Client: The target is ribonuclease VapC from Hyphomicrobiales: MSRFVVDASIVLKWFFDEGDRAEARALLASGASLLAPTLVQAEVANALWKKKRAGAMTVEDAIHICAQLPPFFQRLFPVEPLLPVAIELSFRLDHAIYDCIYLSLARETDCPFLTADRRLARKAAGERDLPPILSLDHWRP

The starting nanobody is: QVQLQESGGGLVQPGGSLRLSCAASGSGTGLISIGWYRQPPGKQREWVATIFMLVIKEYADSVKGRFAISRDNAKNTVYLQMNDLKPEDTAVYYCNAQFKGSSSWGQGTQVTVSS

Here is the predicted structure of the unmutated complex.
């Protein structure tokens, strides 16, 4: 059974057609086990707030979307235990802590990390202690 | 397991309206979307409309502006309001519920648009 850590860049493509929505939804429908830190919930909520500012989202709909997220994940992981490794990675990669929390989870679970963030993927590609970092173009086995 | 039952089909004149219902029974977690598909006589099944995560509504170009998908959470029912019906809308209409790793189909309801 395929298992992936996914970040908010993937999750948001389920809802919004900003490219690759069909492939992101195929991942969701595939039955693959999806993992993320609880941080993903806050990131999705913030993105919905941005859509509300553009007139495209009601508060009631945003609450419903966020309430439906947990069942799509095998597990949502608390952030606190992920921080020591995330900080180490953040300093080593010279990259913001938020993305490195996902890398920390990928390492801890030994799961490929699936992200639409190509800059993050390139920065992390040479790291020997990380699992593969995949794009939506190449998540299929 | 989720079971789906469509209703509301029938015979209608061009320009008329129908409302289809898709009632869900049973339970499941991880509901991704509920959608409507149709199979015209002698043709392949085609997508019509979807409500994704019970919030985001999407439509095929051929029905956009004429059809509206909606839901009633209290009744576990999704509706397809079909307005300005045309003979090319004649088909068996199917409801589909997509879950993580599986999907369920209803048995279909016939819609016939004929003068």
């Amino acid at each position: 059974m395929s298992r992936f850590v996914v970040d908010a860049s993937i999750v948001l493509k389920w809802f919004f057609d900003e490219g690759d929505r069909a492939e992101a939804r195929a991942l969701l429908a595939s039955g693959a086990s999806l993992l993320a830190p609880t941080l993903v919930q806050a990131e999705v909520a913030n993105a919905l707030w941005k859509k509300k500012r553009a007139g495209a989202m009601t508060v009631e709909d945003a609450i419903h979307i966020c309430a439906q997220l947990p069942p799509f994940f095998q597990r949502l992981f608390p952030v606190e235990p992920l921080l020591p490794v995330a900080i180490e990675l953040s300093f080593r990669l010279d990259h913001a802590i938020y993305d490195c929390i996902y890398l920390s989870l990928a390492r801890e679970t030994d799961c490929p990390f699936l992200t639409a963030d190509r800059r993050l993927a390139r920065k992390a590609a040479g790291e020997r202690d990380l699992p593969p970092i995949l794009s939506l173009d190449h998540w299929r086995p | 397991q989720v079971q789906l039952q469509e209703s509301g089909g029938g015979l209608v004149q061009p320009g008329g309206s129908l409302r289809l219902s898709c009632a869900a029974s049973g339970s499941g977690t991880g509901l991704i979307s509920i959608g409507w598909y149709r199979q015209p006589p002698g043709k392949q099944r085609e997508w019509v409309a979807t409500i994704f995560m019970l919030v985001i509504k999407e439509y095929a170009d051929s029905v956009k502006g004429r059809f509206a998908i909606s839901r009633d959470n209290a009744k576990n029912t999704v509706y397809l309001q079909m307005n300005d019906l045309k003979p090319e809308d004649t088909a068996v209409y199917y409801c589909n519920a997509q879950f993580k790793g599986s999907s369920s189909w209803g048995q279909g309801t016939q819609v016939t648009v004929s003068s």

Where does it sit?

Consultant: On a mostly helical surface. Numbering is sequential along each chain, without antibody conventions. Binder Phe52 and Met53 meet target Trp14 and Phe15, binder Ile32 covers target Leu28, Ala29 and Phe72, and CDR3 hydrogen-bonds to nearby backbone. All structures and outcomes here are computed predictions, not measurements.

Client: Does p.Gly30Ser/p.Gly101Ala in the binder compromise recognition of the target?

Consultant: No, predicted recognition is essentially unaffected. In CDR1, Ser30 rests against target Phe72, which glycine only grazes. In CDR3, Ala101 keeps the backbone hydrogen bond to target Ala29, which needs no side chain. The starting design remains the incumbent, the base for each candidate until one beats it.

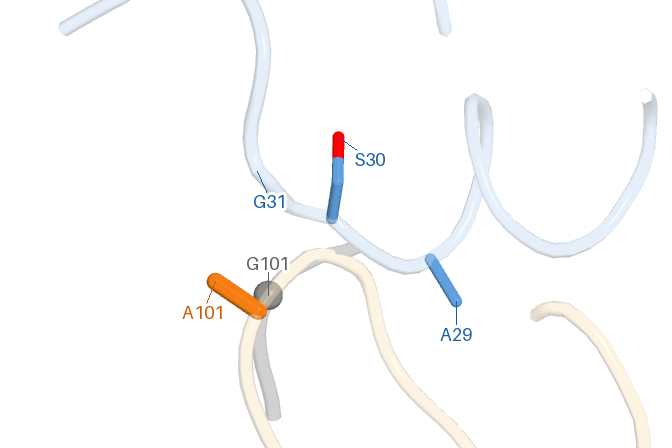
Binder p.Gly101Ala, old residue gray and new orange, with target Ala29, Ser30 and Gly31 in blue. These views use one predicted model apiece and draw its polar contacts as dashes; the text counts only contacts that most of the models share.

Client: Can you tell me whether p.Ile32Leu/p.Gly101Arg damages the interface?

Consultant: Yes, predicted binding suffers greatly, and the candidate has no reliable placement. Leucine's different branching may misfit Ile32's hydrophobic patch, or arginine may crowd the backbone contact with target Ala29.

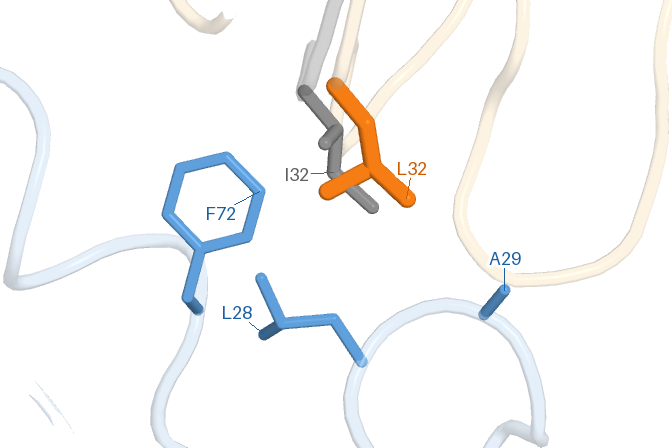
Binder p.Ile32Leu with target Leu28, Ala29 and Phe72.

Client: We are deciding what to keep, so should p.Phe52Tyr/p.Glu58Gln bind worse than the incumbent?

Consultant: Yes, it is predicted to bind worse, with uncertain geometry. In CDR2, neutral glutamine cannot reproduce Glu58's salt bridges to target Arg21 and Arg25, while tyrosine brings a hydroxyl to a largely nonpolar contact. Either could be responsible.

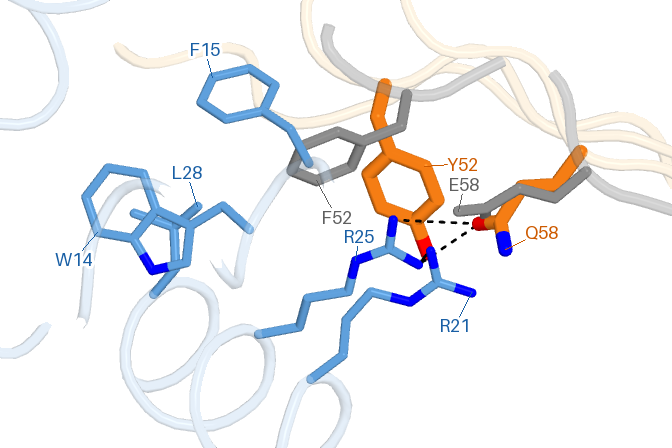
Binder p.Phe52Tyr/p.Glu58Gln with target Trp14, Phe15, Arg21 and Arg25.

Client: Verdict on p.Phe52Asp/p.Phe99Ala?

Consultant: Strongly detrimental in the prediction, with no dependable pose. Binder Phe52 lies against target Trp14, Phe15, Arg25 and Leu28, whereas Phe99 in CDR3 only brushes target Ala29. Exchanging the Phe52 ring for a small charged group is the likelier cause.

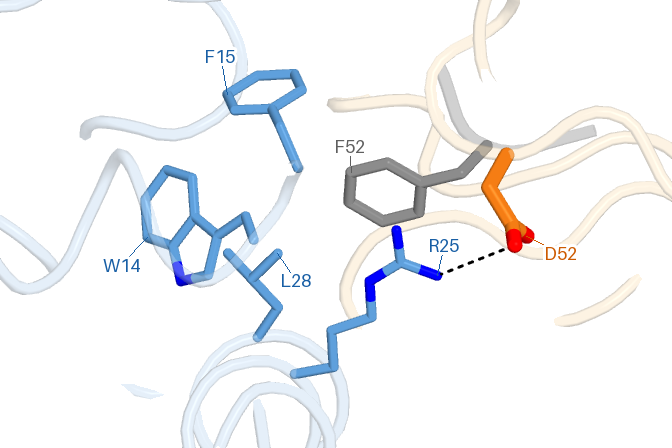
Binder p.Phe52Asp with target Trp14, Phe15, Arg25 and Leu28.

Client: Does p.Phe99Tyr/p.Lys100Asp compromise recognition?

Consultant: Yes, predicted recognition is compromised. Binder Lys100 hydrogen-bonds to the backbone of target Ala32 and Phe72. The new contacts are unresolved, but short, negative aspartate probably cannot stand in for a long hydrogen-bond donor.

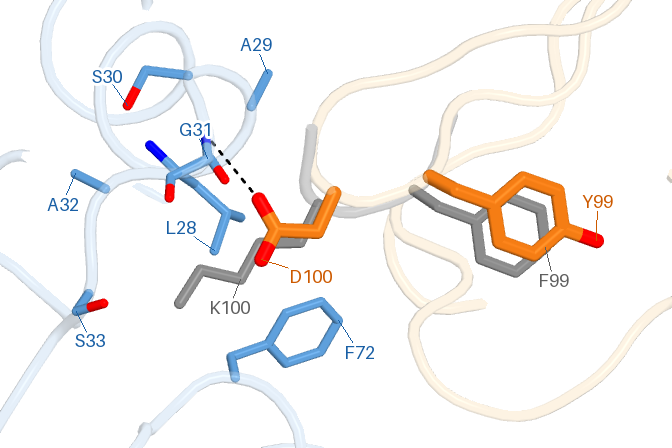
Binder p.Phe99Tyr/p.Lys100Asp with target Ala29, Gly31, Ala32 and Phe72.

Client: Would you say p.Met53Phe/p.Ile56Phe damages the interface?

Consultant: No, it is predicted to benefit binding. In CDR2, Phe53 keeps methionine's contacts with target Trp14, Phe15 and Phe72, adding Leu28 and a backbone hydrogen bond to Gln68. Where binder Ile56 hardly reaches target Phe15, Phe56 engages target Phe15, Phe16, Met57 and Ile65. The rings seem to cover this hydrophobic surface better, although binder Ile32 and Phe52 lose some packing. This candidate becomes the incumbent.

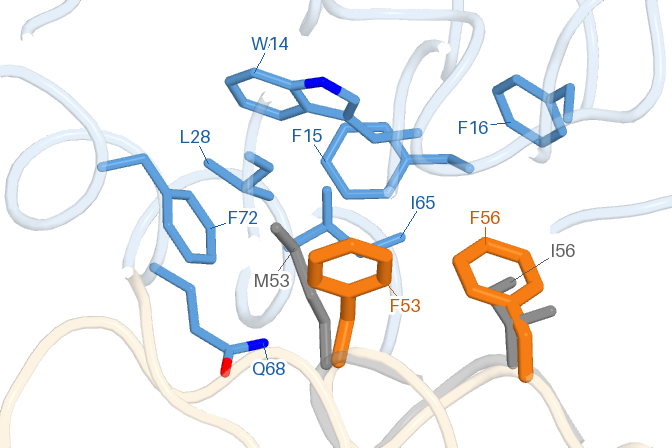
Binder p.Met53Phe/p.Ile56Phe with target Trp14, Phe15, Phe16, Ile65 and Phe72.

Client: Should p.Gly30Leu/p.Val55Lys bind worse than that incumbent?

Consultant: No, it is expected to bind better. Binder Leu30 packs against target Pro71 and Phe72, which glycine merely skims. In CDR2, Val55 touches target Asp61 and Ile65; Lys55 instead lies along target His64 and forms salt bridges with Glu60 and Asp61. Added packing and complementary charge may both help, though binder Phe53 loses some contacts as Ile32 and Phe52 regain theirs. Both replacements are carried forward.

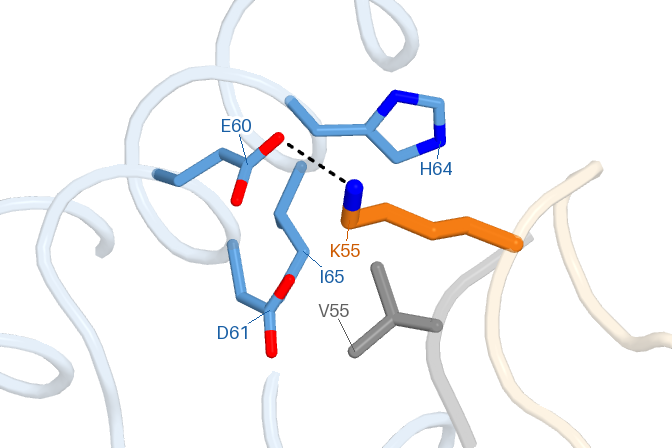
Binder p.Val55Lys with target Glu60, Asp61, His64 and Ile65.

Client: Verdict on p.Leu54Gln/p.Ser102Ile?

Consultant: Strongly detrimental as modelled, with no trustworthy placement. Leu54 in CDR2 only grazes target His64 and Gln68, as Ser102 in CDR3 does target Ala29, so the contacts do not explain this loss.

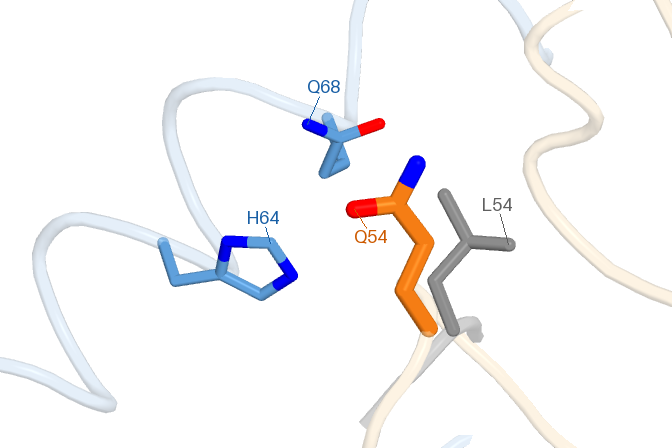
Binder p.Leu54Gln with target His64 and Gln68.

Client: Does p.Leu30Gly/p.Phe53Met compromise recognition?

Consultant: Yes, predicted recognition falls sharply. With these starting residues restored, binder position 30 gives up its packing against target Pro71 and Phe72, and position 53 loses target Leu69. Binder Lys55 and Lys100 also shed contacts. Reduced hydrophobic coverage is a plausible cause, though neither reversion is isolated.

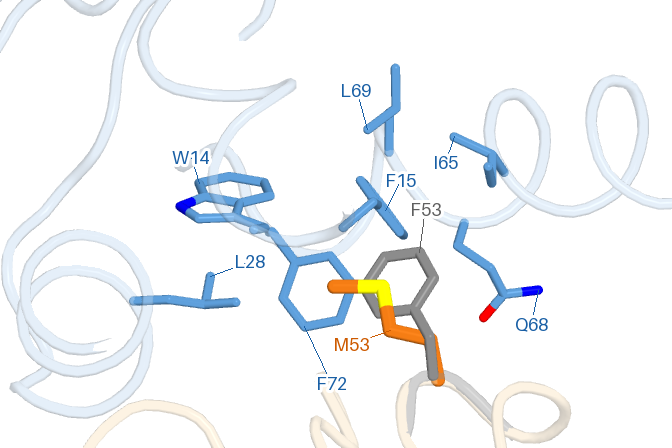
Binder p.Phe53Met with target Phe15, Gln68, Leu69 and Phe72.

Client: Can you tell me whether p.Glu58Asp/p.Lys100Tyr damages the interface?

Consultant: Yes, modelled binding suffers badly, and the pose is unclear. Aspartate keeps the charge but may fall short of binder Glu58's partner, target Arg25. Tyrosine probably cannot reproduce binder Lys100's current hydrogen bonds to the backbone of target Leu28, Ser30 and Ala32.

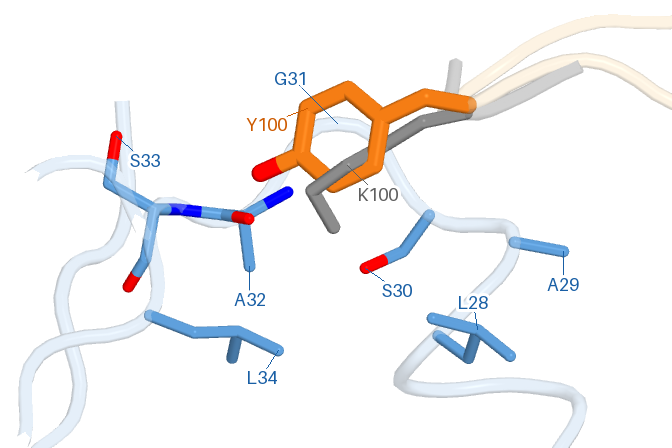
Binder p.Lys100Tyr, laid onto the incumbent's pose, with target Leu28, Ser30 and Ala32.

Client: For our shortlist, should p.Phe53Leu/p.Phe99Tyr bind worse than the incumbent?

Consultant: Yes, far worse by prediction, with no convincing arrangement. Leucine is hydrophobic but may not span target Phe15, Gln68, Leu69 and Phe72 as binder Phe53 does. A cost from the peripheral Tyr99 cannot be excluded.

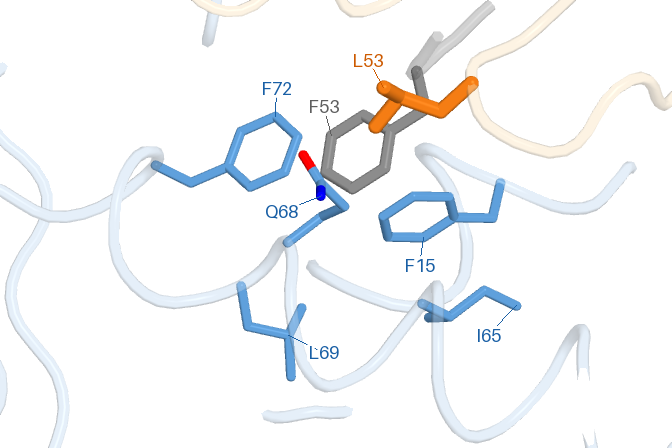
Binder p.Phe53Leu with target Phe15, Gln68, Leu69 and Phe72.

Client: Verdict on p.Lys55Val/p.Phe56Ile?

Consultant: Detrimental, as computed. Binder Val55 still touches the helix but loses the salt bridges to target Glu60 and Asp61. Binder Ile56 retains target Phe15 while relinquishing Asp61, His64 and Ile65. Lost charge pairing, lost ring contact or both may account for the decline.

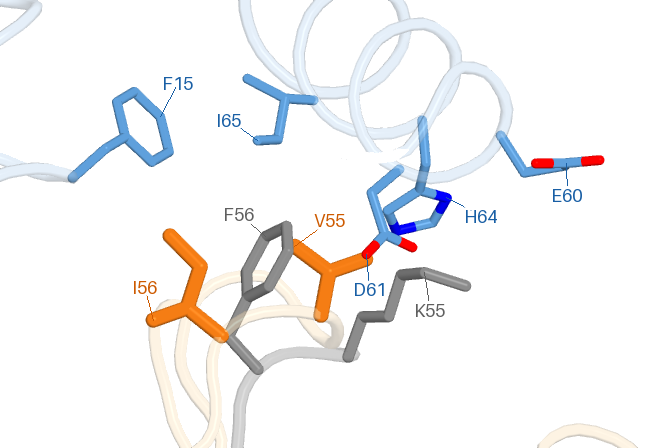
Binder p.Lys55Val/p.Phe56Ile with target Phe15, Glu60, Asp61, His64 and Ile65.

Client: Does p.Phe53Thr/p.Ser102Asn compromise recognition?

Consultant: Yes, predicted recognition is severely compromised, and no clear pose emerges. Small, polar threonine probably leaves the patch around target Phe15, Leu69 and Phe72 underfilled. Binder Ser102 has little contact to lose, though its replacement may contribute.

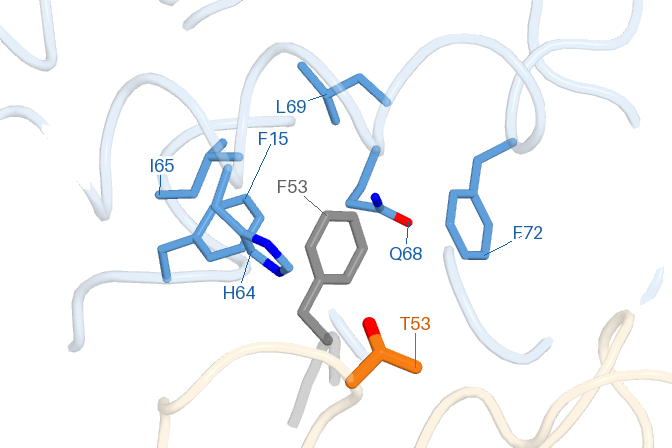
Binder p.Phe53Thr, laid onto the incumbent's pose, with target Phe15, Leu69 and Phe72.

Client: Would you say p.Leu31Ile/p.Phe52Leu damages the interface?

Consultant: Yes, binding is expected to suffer greatly. Position 31 in CDR1 only brushes target Phe72 either way. Binder Leu52, however, keeps target Arg25 but loses Trp14, Phe15 and Leu28. Binder Phe53 picks up target Trp14 and Leu28, apparently without making up for the missing ring.

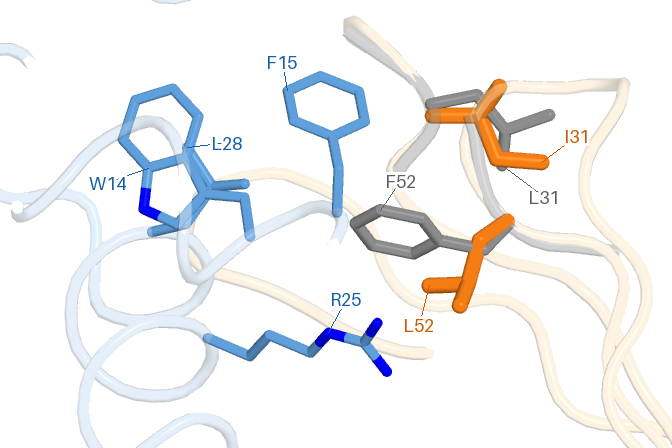
Binder p.Leu31Ile/p.Phe52Leu with target Trp14, Phe15, Arg25 and Leu28.

Client: Should p.Leu30Phe/p.Phe52Tyr bind worse than the incumbent?

Consultant: Yes, predicted binding is far worse, with doubtful placement. A ring at binder position 30 may crowd target Pro71 and Phe72, and Tyr52's hydroxyl may be costly to bury near target Trp14 and Phe15. The earlier Tyr52 candidate also loses ground, but likewise carries another replacement.

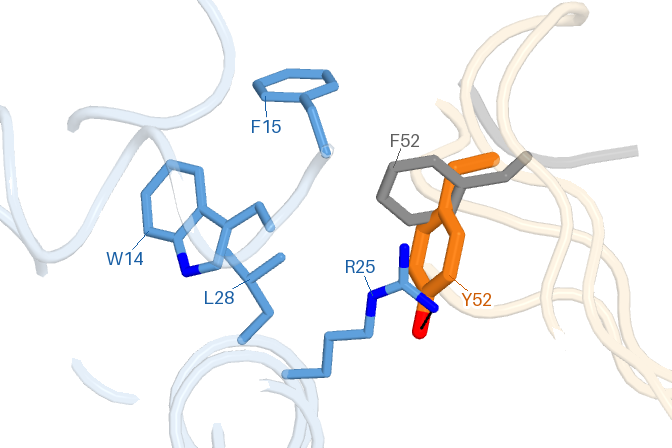
Binder p.Phe52Tyr with target Trp14, Phe15, Arg25 and Leu28.

Client: Verdict on p.Ile32Val/p.Leu54Ile?

Consultant: Strongly detrimental in the prediction, leaving the pose undetermined. Shortening binder Ile32 may loosen its fit against target Leu28, Ala29 and Phe72, but the contacts do not fully explain so large a loss from such conservative replacements.

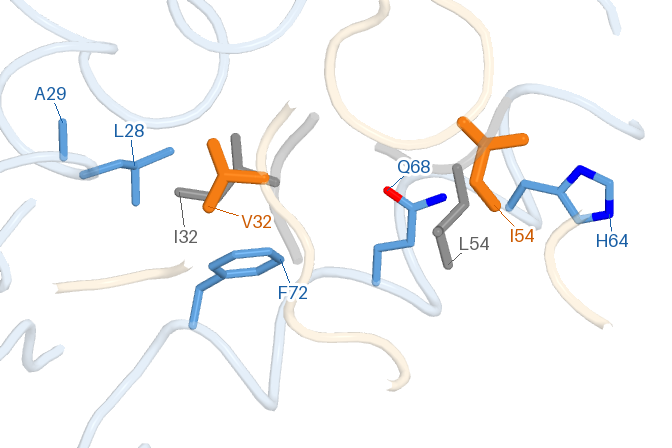
Binder p.Ile32Val/p.Leu54Ile with target Leu28, Ala29, His64, Gln68 and Phe72.

Client: Does p.Leu31Phe/p.Phe56Gly compromise recognition?

Consultant: Yes, modelled recognition drops steeply, without a credible pose. Glycine removes the ring that meets target Phe15, Asp61, His64 and Ile65, and may make CDR2 more flexible. The effect of enlarging binder Leu31 cannot be separated out.

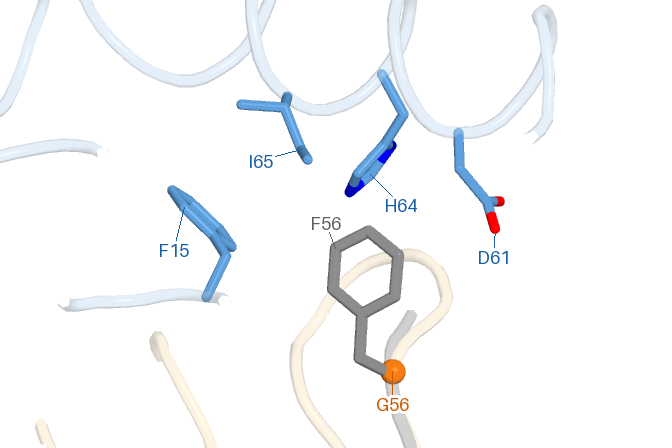
Binder p.Phe56Gly, laid onto the incumbent's pose, with target Phe15, Asp61, His64 and Ile65.

Client: Can you tell me whether p.Leu30Trp/p.Glu58Arg damages the interface?

Consultant: Yes, predicted binding suffers heavily, and the new contacts are uncertain. Tryptophan may be too bulky beside target Pro71 and Phe72, while arginine probably turns the attraction to target Arg25 into repulsion.

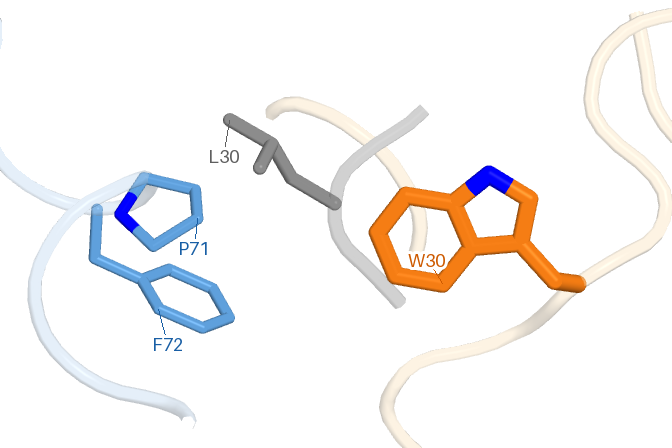
Binder p.Leu30Trp, laid onto the incumbent's pose, with target Pro71 and Phe72.

Client: Which design comes out best overall?

Consultant: The one carrying p.Gly30Leu/p.Met53Phe/p.Val55Lys/p.Ile56Phe. It is predicted to bind far better than the start, with moderate confidence in its interface.

Its sequence is: QVQLQESGGGLVQPGGSLRLSCAASGSGTLLISIGWYRQPPGKQREWVATIFFLKFKEYADSVKGRFAISRDNAKNTVYLQMNDLKPEDTAVYYCNAQFKGSSSWGQGTQVTVSS

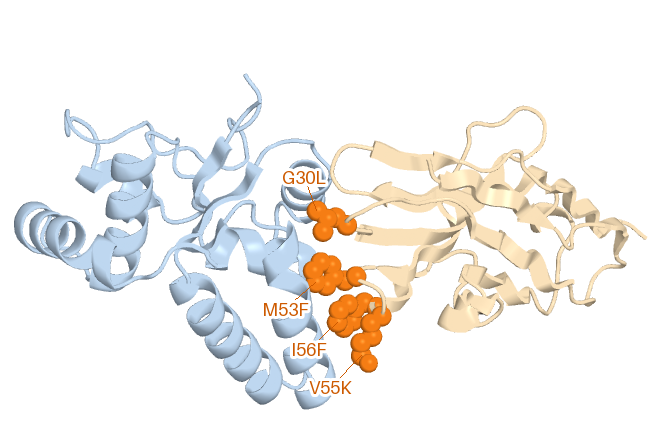
The final complex, target pale blue and binder pale orange, with side chains differing from the start as orange spheres.

Client: What does this target want from a binder?

Consultant: The predictions favor an aromatic CDR2 core, with phenylalanines at binder positions 52, 53 and 56 around target Phe15 and its hydrophobic neighbors. In CDR1, they favor medium-sized aliphatic side chains, Leu30 and Ile32, against target Phe72. Around that core, binder Lys55 pairs with target Glu60 and Asp61, binder Glu58 pairs with target Arg25, and binder Lys100 and Gly101 hydrogen-bond to the target backbone between Leu28 and Ala32.

They disfavor shrinking the core rings or making them polar, placing aromatics at position 30, and altering charge or reach at 58 and 100. Even conservative changes at 32 and 54 deserve caution. Because the replacements come in pairs, each single-position preference remains an inference.